# Mutating an antibody against a SUKH-3 domain protein

A lone tryptophan sits on a helix in this binding site, among alanines and many acidic residues. The target is a SUKH-3 domain containing protein from Actinomadura, and the binder is an antibody Fv. All structures here are computed, so read every effect on binding as a prediction, not a measurement.

Target sequence: MTSPEEDFDRALRRAGWHPGRKVDISAYRTWYAAEGYEQHAAGETFLEEYGGLRFDESGPGVSVARQPFFIDPSRTGGEDELVAAWAENLGKNIVPLGDLEREMITFGMDEDGLIYLFAGFAKVKGANREGLKSLVLGIDGETLDG

Starting design: VH: QVQLQQSDAELVKPGASVKISCKASGYTSRGYSIHWVKQKPEQGLEWIGYIGMNRGNTKYNEKFKGKATLTADKSSSTAYMQLNSLTSEDSAVYFCKMARHEYWGQGTTLTVSS VL: DIVMTQSQKFMSTSLGNRVSVTCKASQNVENLLAWFQQKPGQSPKTLIYSARYRASGVPDRFTGSGSGTDFTLTINNVQSEDLAEYFCQQMYGETYTFGGGTKLEIK

Co-folded model of the target and the binder:
């Protein structure tokens, strides 16, 4: 049995990540501007490292099921009303990062780097790399009052 | 049960305007958008645009800017599409749908006839 | 705009057969592609989203495949109720464009 960190590293590398990964985010910035999102440094830093990574795994996770997801904001076209509603409710500036494809659940990041899943509720998955780890390994988060 | 109920068919003269409604029921999400789609007889489907039901923000297919105006009434969960300066090219069935969801309205037939 | 091409406007088959409806995008749309079924006189019904996931209540004889620019809807064991027109739509670009449709006839 491997540790969660070993499992996460393995999944990251399988998706195409490597230490020092940095991708061009100009297309993401253009898309955010067109969709009316106020971009922030936490989101840009996250996308520079993880943008374009696809995780195709499913099945039992650490505490919740894992689902396929893709880190690409453009997957969330038409979801700006949902994201904005949660941003207002939470008092945060939130940009979408992608979705859990099977359930069409949008996930996003606030200006402090916290990652959330949005549906009829919001779940906090953690900040930056820890939030991504929670998505990848199927680690449940705190449910926020909707 | 989520349902999108559209207004009845319209028969109008060229140059007039029409307002088509789409009422959502059984859906309780914090925020959602209604998309509009045009289908002419024997032809394909065209996406017109969407409106966010809470904030009223819109996005339009460039081809429909000036032709279509999307509005929403949050209190009644009803989206509206107004079509202006009607011509025979506007005769079509118009559908509403929820974004990223499996729900379509029943369609509203618009006939523009002199 | 991204042009979605369904090269076959009409297809004909028999009950129990397998058919494939194709859709080609003029540029990469990732897997942000949906398939719709429209029966005569009805509104469209979502069959497949994100290129490969069946919508709720859709029989498993409908499968979607492909990514990027080339996509296929496969209908196995065709049933009489599958008489319909099938459309693809991409939701990657600025304008969410549809394919021209493929009418499936059952002999």
């Amino acid at each position: 049995m491997t540790s969660p960190e070993e499992d996460f590293d393995r999944a990251l590398r399988r998706a195409g990540w490597h230490p020092g990964r940095k991708v061009d985010i100009s297309a993401y910035r253009t898309w955010y501007a067109a969709e009316g999102y106020e971009q922030h440094a936490a989101g840009e830093t996250f996308l520079e490292e993880y943008g374009g990574l696809r995780f195709d795994e499913s099945g039992p996770g650490v505490s919740v099921a894992r689902q396929p997801f893709f880190i690409d904001p453009s997957r969330t076209g038409g979801e700006d009303e949902l994201v904005a509603a949660w941003a207002e409710n939470l008092g945060k500036n939130i940009v979408p990062l992608g979705d859990l494809e099977r359930e069409m659940i949008t996930f996003g990041m606030d200006e402090d780097g916290l990652i959330y899943l949005f549906a009829g509720f919001a779940k906090v998955k953690g900040a930056n790399r820890e939030g991504l780890k929670s998505l990848v390994l199927g680690i449940d988060g705190e449910t926020l009052d909707g | 049960q989520v349902q999108l109920q559209q207004s009845d068919a319209e028969l109008v003269k060229p140059g007039a305007s029409v307002k088509i409604s789409c009422k959502a029921s059984g859906y309780t999400s914090r925020g959602y958008s209604i998309h509009w789609v045009k289908q002419k007889p024997e032809q394909g489907l065209e996406w017109i645009g969407y409106i966010g039901m809470n904030r009223g923000n819109t996005k339009y297919n460039e081809k429909f800017k000036g032709k279509a105006t999307l509005t929403a009434d949050k209190s009644s969960s009803t989206a509206y599409m107004q079509l202006n300066s009607l011509t025979s090219e506007d005769s079509a069935v118009y559908f509403c749908k929820m974004a990223r969801h499996e729900y379509w309205g029943q369609g509203t037939t618009l006939t523009v006839s002199s | 705009d991204i042009v979605m091409t369904q090269s076959q406007k009409f297809m004909s088959t028999s009950l129990g057969n397998r058919v494939s409806v194709t859709c080609k995008a003029s540029q990469n749309v990732e897997n942000l592609l949906a398939w719709f079924q429209q029966k005569p006189g009805q509104s469209p019904k979502t069959l497949i989203y994100s290129a490969r996931y069946r919508a709720s209540g859709v029989p498993d004889r409908f499968t979607g495949s492909g990514s990027g620019t080339d996509f296929t809807l496969t209908i196995n064991n065709v049933q009489s109720e599958d008489l319909a027109e099938y459309f693809c739509q991409q939701m990657y670009g600025e304008t969410y464009t549809f394919g021209g449709g493929t009418k499936l006839e059952i002999k």

Numbering runs sequentially along each chain, without an antibody scheme. Binder residues are marked heavy or light. Each trial mutates the reference, the best design so far, which is initially the starting design.

## Trial 1: light L32I

Problem: Light L32, in CDR-L1, packs against target R75. What happens with its isomer, isoleucine?

Solution: Predicted binding is reduced, and leucine stays. Isoleucine still rests against target R75, so the contacts do not explain the loss.

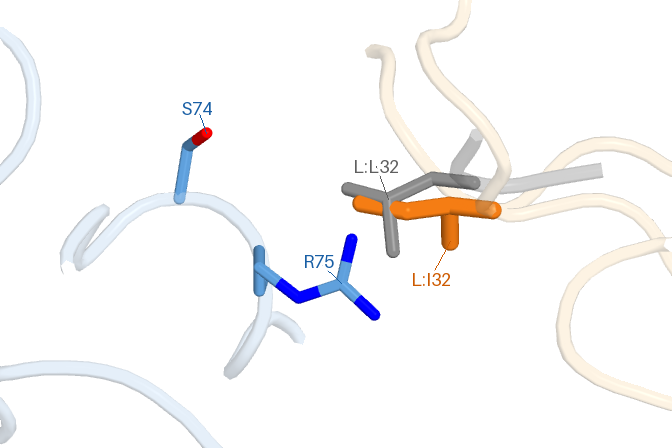
Light L32I beside target S74 and R75, with the old side chain gray, the new one orange and target residues blue. Dashes in these pictures mark polar contacts in a single prediction; some don't hold up in repeat predictions, and the text doesn't count them.

## Trial 2: heavy N54F

Problem: Heavy N54, in CDR-H2, hydrogen-bonds through its backbone to target E81. How does phenylalanine fare?

Solution: The mutant is a better predicted binder and becomes the reference. The backbone bond remains, and the ring lies against target A84, A85 and E88. Covering this helical surface, with its small nonpolar alanines, probably supplies the gain.

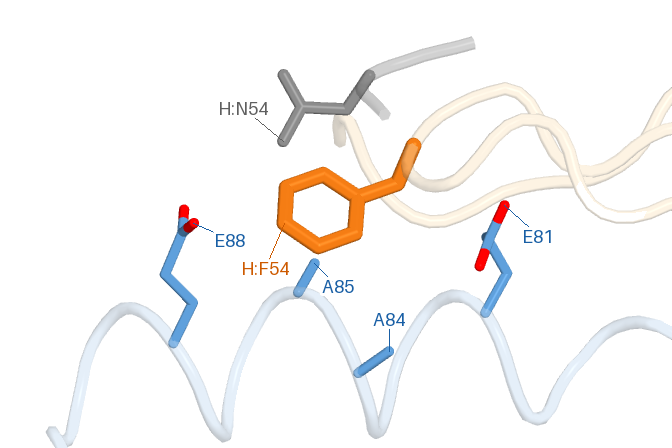
Heavy N54F with target E81, A84, A85 and E88.

## Trial 3: heavy N57T

Problem: Heavy N57, in CDR-H2, only grazes target E35 and E81. What does threonine do?

Solution: The mutation is predicted to be neutral and is not kept. Threonine hydrogen-bonds to target E81, but neighbouring contacts both form and break, perhaps cancelling out.

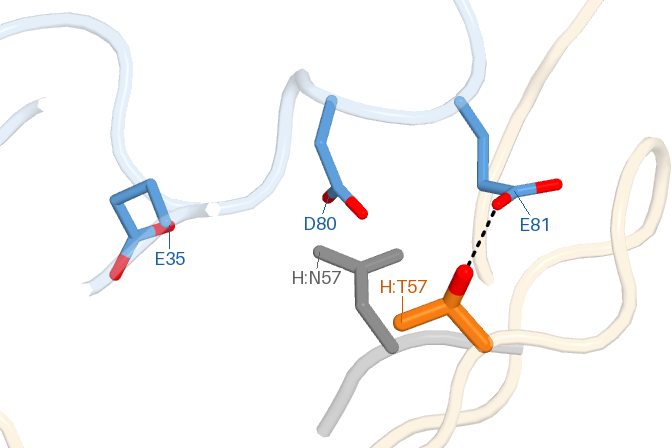
Heavy N57T with target E35, D80 and E81.

## Trial 4: light L32D

Problem: Light L32 lies against the positively charged target R75. What is the effect of a negative aspartate?

Solution: It is predicted to diminish binding sharply, so the reference stands. Aspartate does form a salt bridge with target R75, but this may not repay the cost of stripping water from its charge. Since isoleucine also falls short, both leucine's shape and its nonpolar character seem to matter.

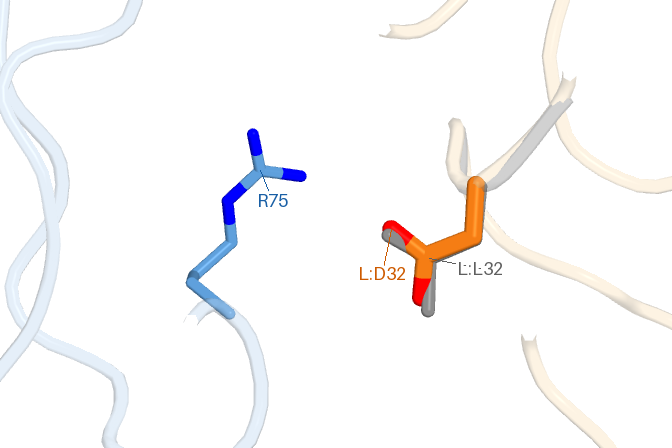
Light L32D with target R75, the old binder laid onto the new pose.

## Trial 5: light N31K

Problem: Light N31, in CDR-L1, hydrogen-bonds to target E101. How does lysine compare?

Solution: Predicted binding is essentially unchanged, and asparagine stays. Lysine loses the bond and sits near target R54, another positive charge. The contacts do not explain why this is tolerated.

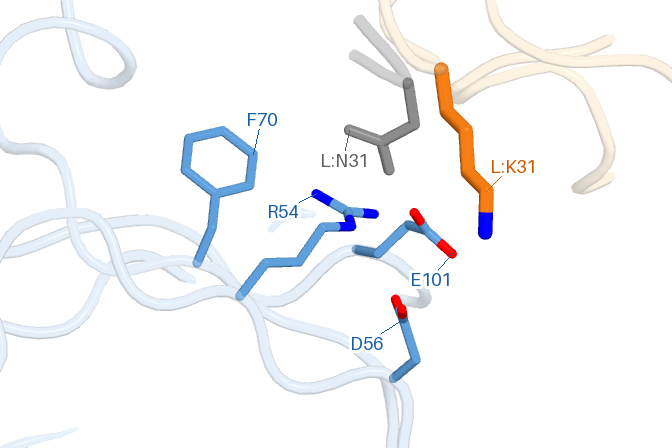
Light N31K with target R54, D56, F70 and E101.

## Trial 6: heavy R30I

Problem: Heavy R30, in CDR-H1, forms a salt bridge with target E88. What follows from putting isoleucine there?

Solution: This mutation is predicted to boost binding and joins heavy N54F in the reference. Isoleucine packs against target A85 and W86, the site's tryptophan. Burying nonpolar surface plausibly outweighs the salt bridge, though new hydrogen bonds from CDR-H2 to target D80 and E81 may contribute.

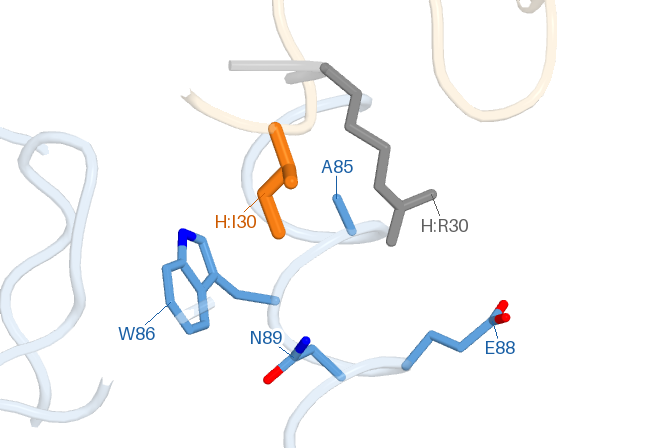
Heavy R30I with target A85, W86, E88 and N89.

## Trial 7: heavy F54N

Problem: Heavy F54 covers target A84, A85 and E88, and its backbone bonds to target E81. What does asparagine do now that heavy I30 is present?

Solution: The revertant is a poorer predicted binder, so phenylalanine remains. Asparagine keeps the backbone bond but loses the packing, and bonds from heavy G31 and G56 also disappear. The ring appears useful with either arginine or isoleucine at heavy position 30.

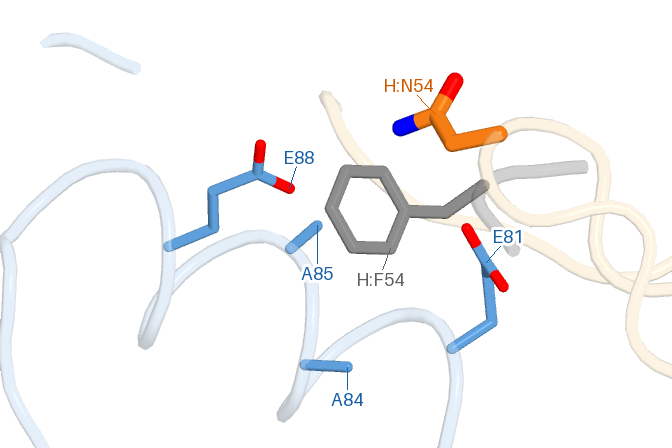
Heavy F54N with target E81, A84, A85 and E88.

## Trial 8: light E30I

Problem: Light E30, in CDR-L1, forms salt bridges with target R54 and R75, touches target F70 and lies near the like-charged target D72. How does isoleucine fare?

Solution: It is predicted to be deleterious and is dropped. Isoleucine merely brushes target F70, D72 and S74. Losing the salt bridges and packing likely costs more than relieving the repulsion saves.

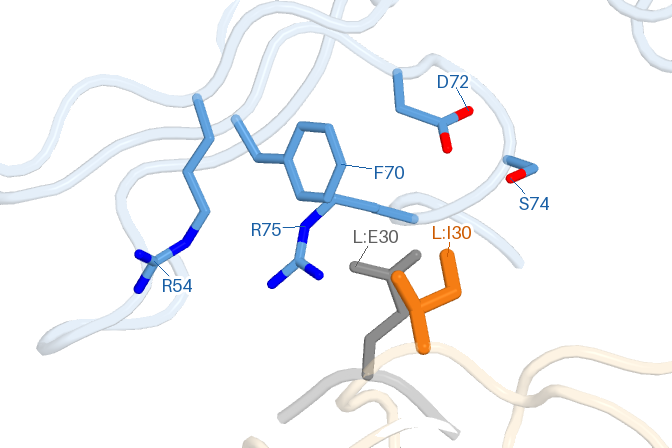
Light E30I with target R54, F70, D72, S74 and R75.

## Trial 9: heavy G56R

Problem: The backbone of heavy G56, in CDR-H2, hydrogen-bonds to target E81. What happens with arginine beside this acid?

Solution: Predicted binding is reduced, and glycine stays. Arginine makes little contact with target E81 and forms no salt bridge. The backbone bond vanishes, as do links from heavy Y50 and R55 to target D80, suggesting that the loop shifts.

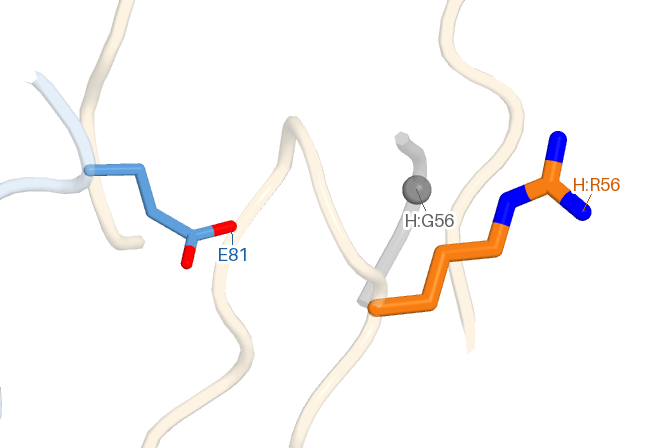
Heavy G56R with target E81.

## Trial 10: light Y53W

Problem: Light Y53, in CDR-L2, rests on target E101 and R102. What does the larger tryptophan do?

Solution: The mutant is a comparable predicted binder, and the reference stands. Tryptophan keeps both contacts and reaches target P68, while heavy K59 loses its salt bridge with target E35. These changes may offset each other.

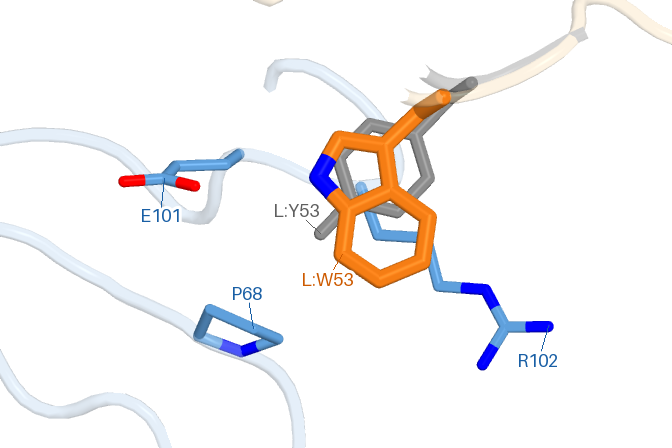
Light Y53W with target P68, E101 and R102.

## Trial 11: light Y96F

Problem: Light Y96, in CDR-L3, hydrogen-bonds to the backbone of target G77. What is the effect of removing its hydroxyl?

Solution: Predicted binding is about the same, and tyrosine stays. Phenylalanine settles against target G77 and G78, and this packing may substitute for the bond.

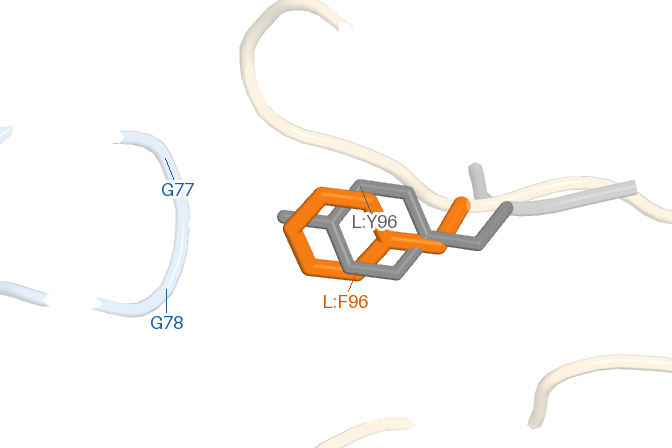
Light Y96F with target G77 and G78.

## Trial 12: light N31L

Problem: In the current reference, light N31 hydrogen-bonds to both target R75 and E101. How does leucine, similar in size but nonpolar, compare?

Solution: The mutant is a far poorer predicted binder and is discarded. Leucine makes neither bond and scarcely meets target R54, R75 and E101. Since lysine is tolerated in the earlier reference, these charged surroundings may call for polarity more than for any particular bond.

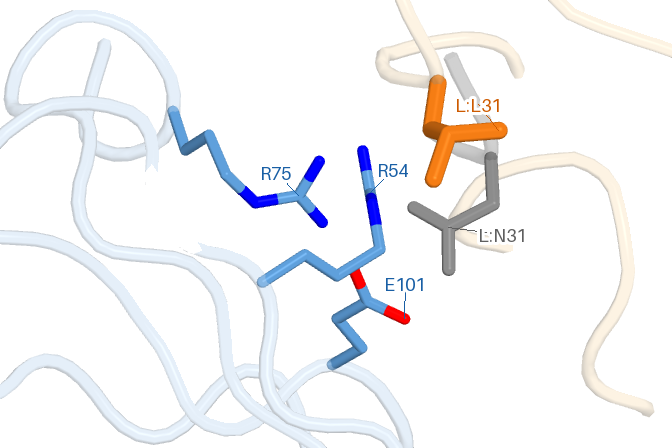
Light N31L with target R54, R75 and E101.

## Trial 13: heavy I30V

Problem: Heavy I30 packs against target A85 and W86. What happens with valine, one carbon smaller?

Solution: The swap is predicted to be neutral, and isoleucine remains. Valine touches the same residues, so either branched side chain seems sufficient for this patch.

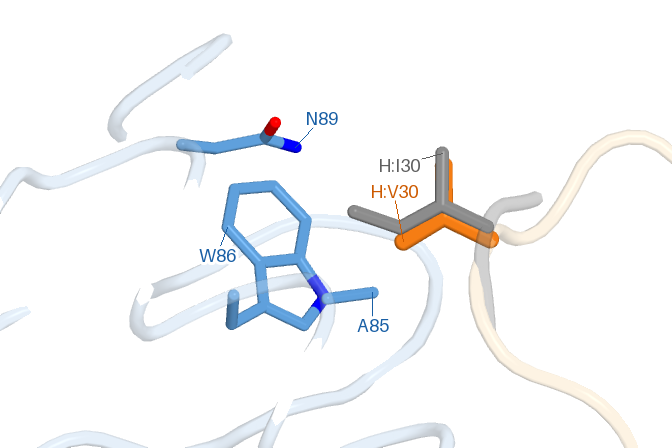
Heavy I30V with target A85, W86 and N89.

## Trial 14: light Y49F

Problem: Light Y49, a framework residue, lies against target R102 and M104 and hydrogen-bonds to the backbone of the former. How does phenylalanine fare?

Solution: Predicted binding is effectively unchanged, and the reference stands. The ring retains only its contact with target M104, while heavy S29 now touches target G120. The hydroxyl's bond appears dispensable.

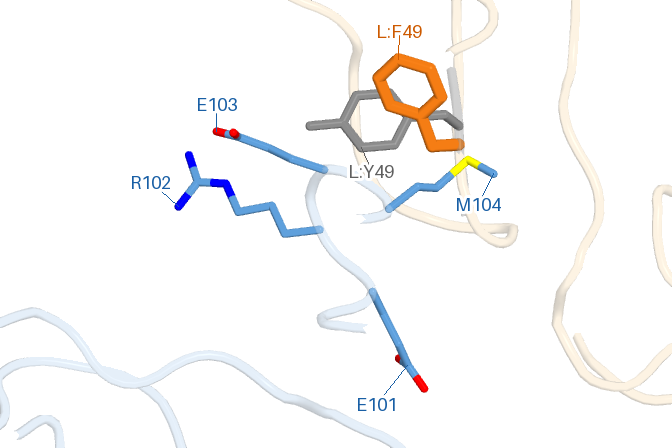
Light Y49F with target E101, R102, E103 and M104.

## Trial 15: heavy G52L

Problem: Heavy G52, in CDR-H2, makes only glancing contact with target E81. What does adding a leucine side chain do?

Solution: It is predicted to be strongly deleterious, so glycine stays. The mutant cannot be placed reliably on the target, leaving no contacts to interpret. One possibility is that leucine has no room here.

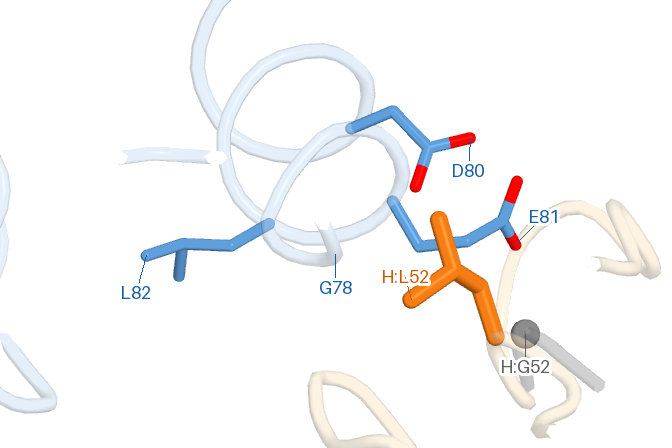
Heavy L52 from the G52L variant, laid onto the earlier design's pose, with target G78, D80, E81 and L82.

## Trial 16: heavy G56N

Problem: Heavy G56 bonds through its backbone to target E81. How does the compact, polar asparagine compare?

Solution: It is predicted to diminish binding and is not kept. Like arginine, it loses the backbone bond and only skims target E81. The loop may depend on a backbone shape that glycine adopts most easily.

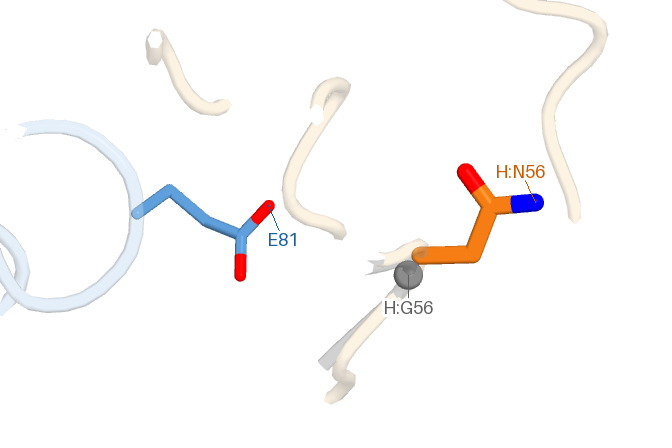
Heavy G56N with target E81.

## The final design: heavy R30I and N54F

The best design carries heavy R30I and N54F, with the light chain unaltered. It is a far better predicted binder than the start, and its interface is modelled with confidence.

Final design: VH: QVQLQQSDAELVKPGASVKISCKASGYTSIGYSIHWVKQKPEQGLEWIGYIGMFRGNTKYNEKFKGKATLTADKSSSTAYMQLNSLTSEDSAVYFCKMARHEYWGQGTTLTVSS VL: DIVMTQSQKFMSTSLGNRVSVTCKASQNVENLLAWFQQKPGQSPKTLIYSARYRASGVPDRFTGSGSGTDFTLTINNVQSEDLAEYFCQQMYGETYTFGGGTKLEIK

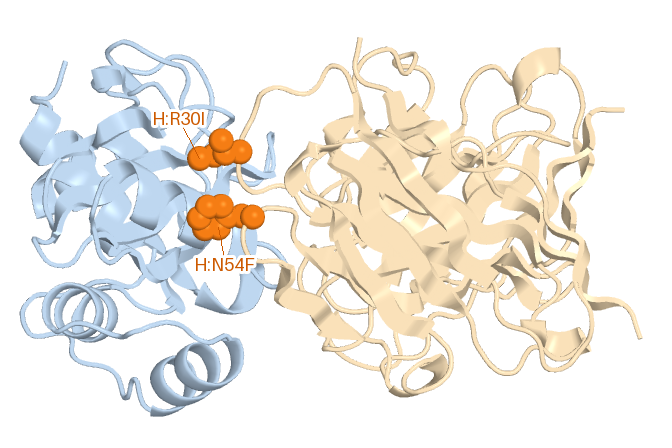
The whole final complex, with the target pale blue, the binder pale orange and the side chains from heavy R30I and N54F as orange spheres.

## What this target wants from a binder

The predictions favor nonpolar side chains against the helix bearing target A84, A85 and W86: phenylalanine at heavy position 54, and isoleucine or valine at heavy position 30. Near target E81, they favor glycine at heavy positions 52 and 56. Heavy R55, K59 and R100 pair with target acids in the model, although no trial tests them.

Around target R54, R75 and E101, the predictions favor glutamate at light position 30, a polar residue at light position 31 and leucine at light position 32. Light positions 49, 53 and 96 tolerate the aromatic swaps tried, without predicted gain.

The changes to avoid, by these predictions, are enlarging the two CDR-H2 glycines, making light E30 or N31 nonpolar, and replacing light L32 with isoleucine or aspartate, even though aspartate offers a salt bridge.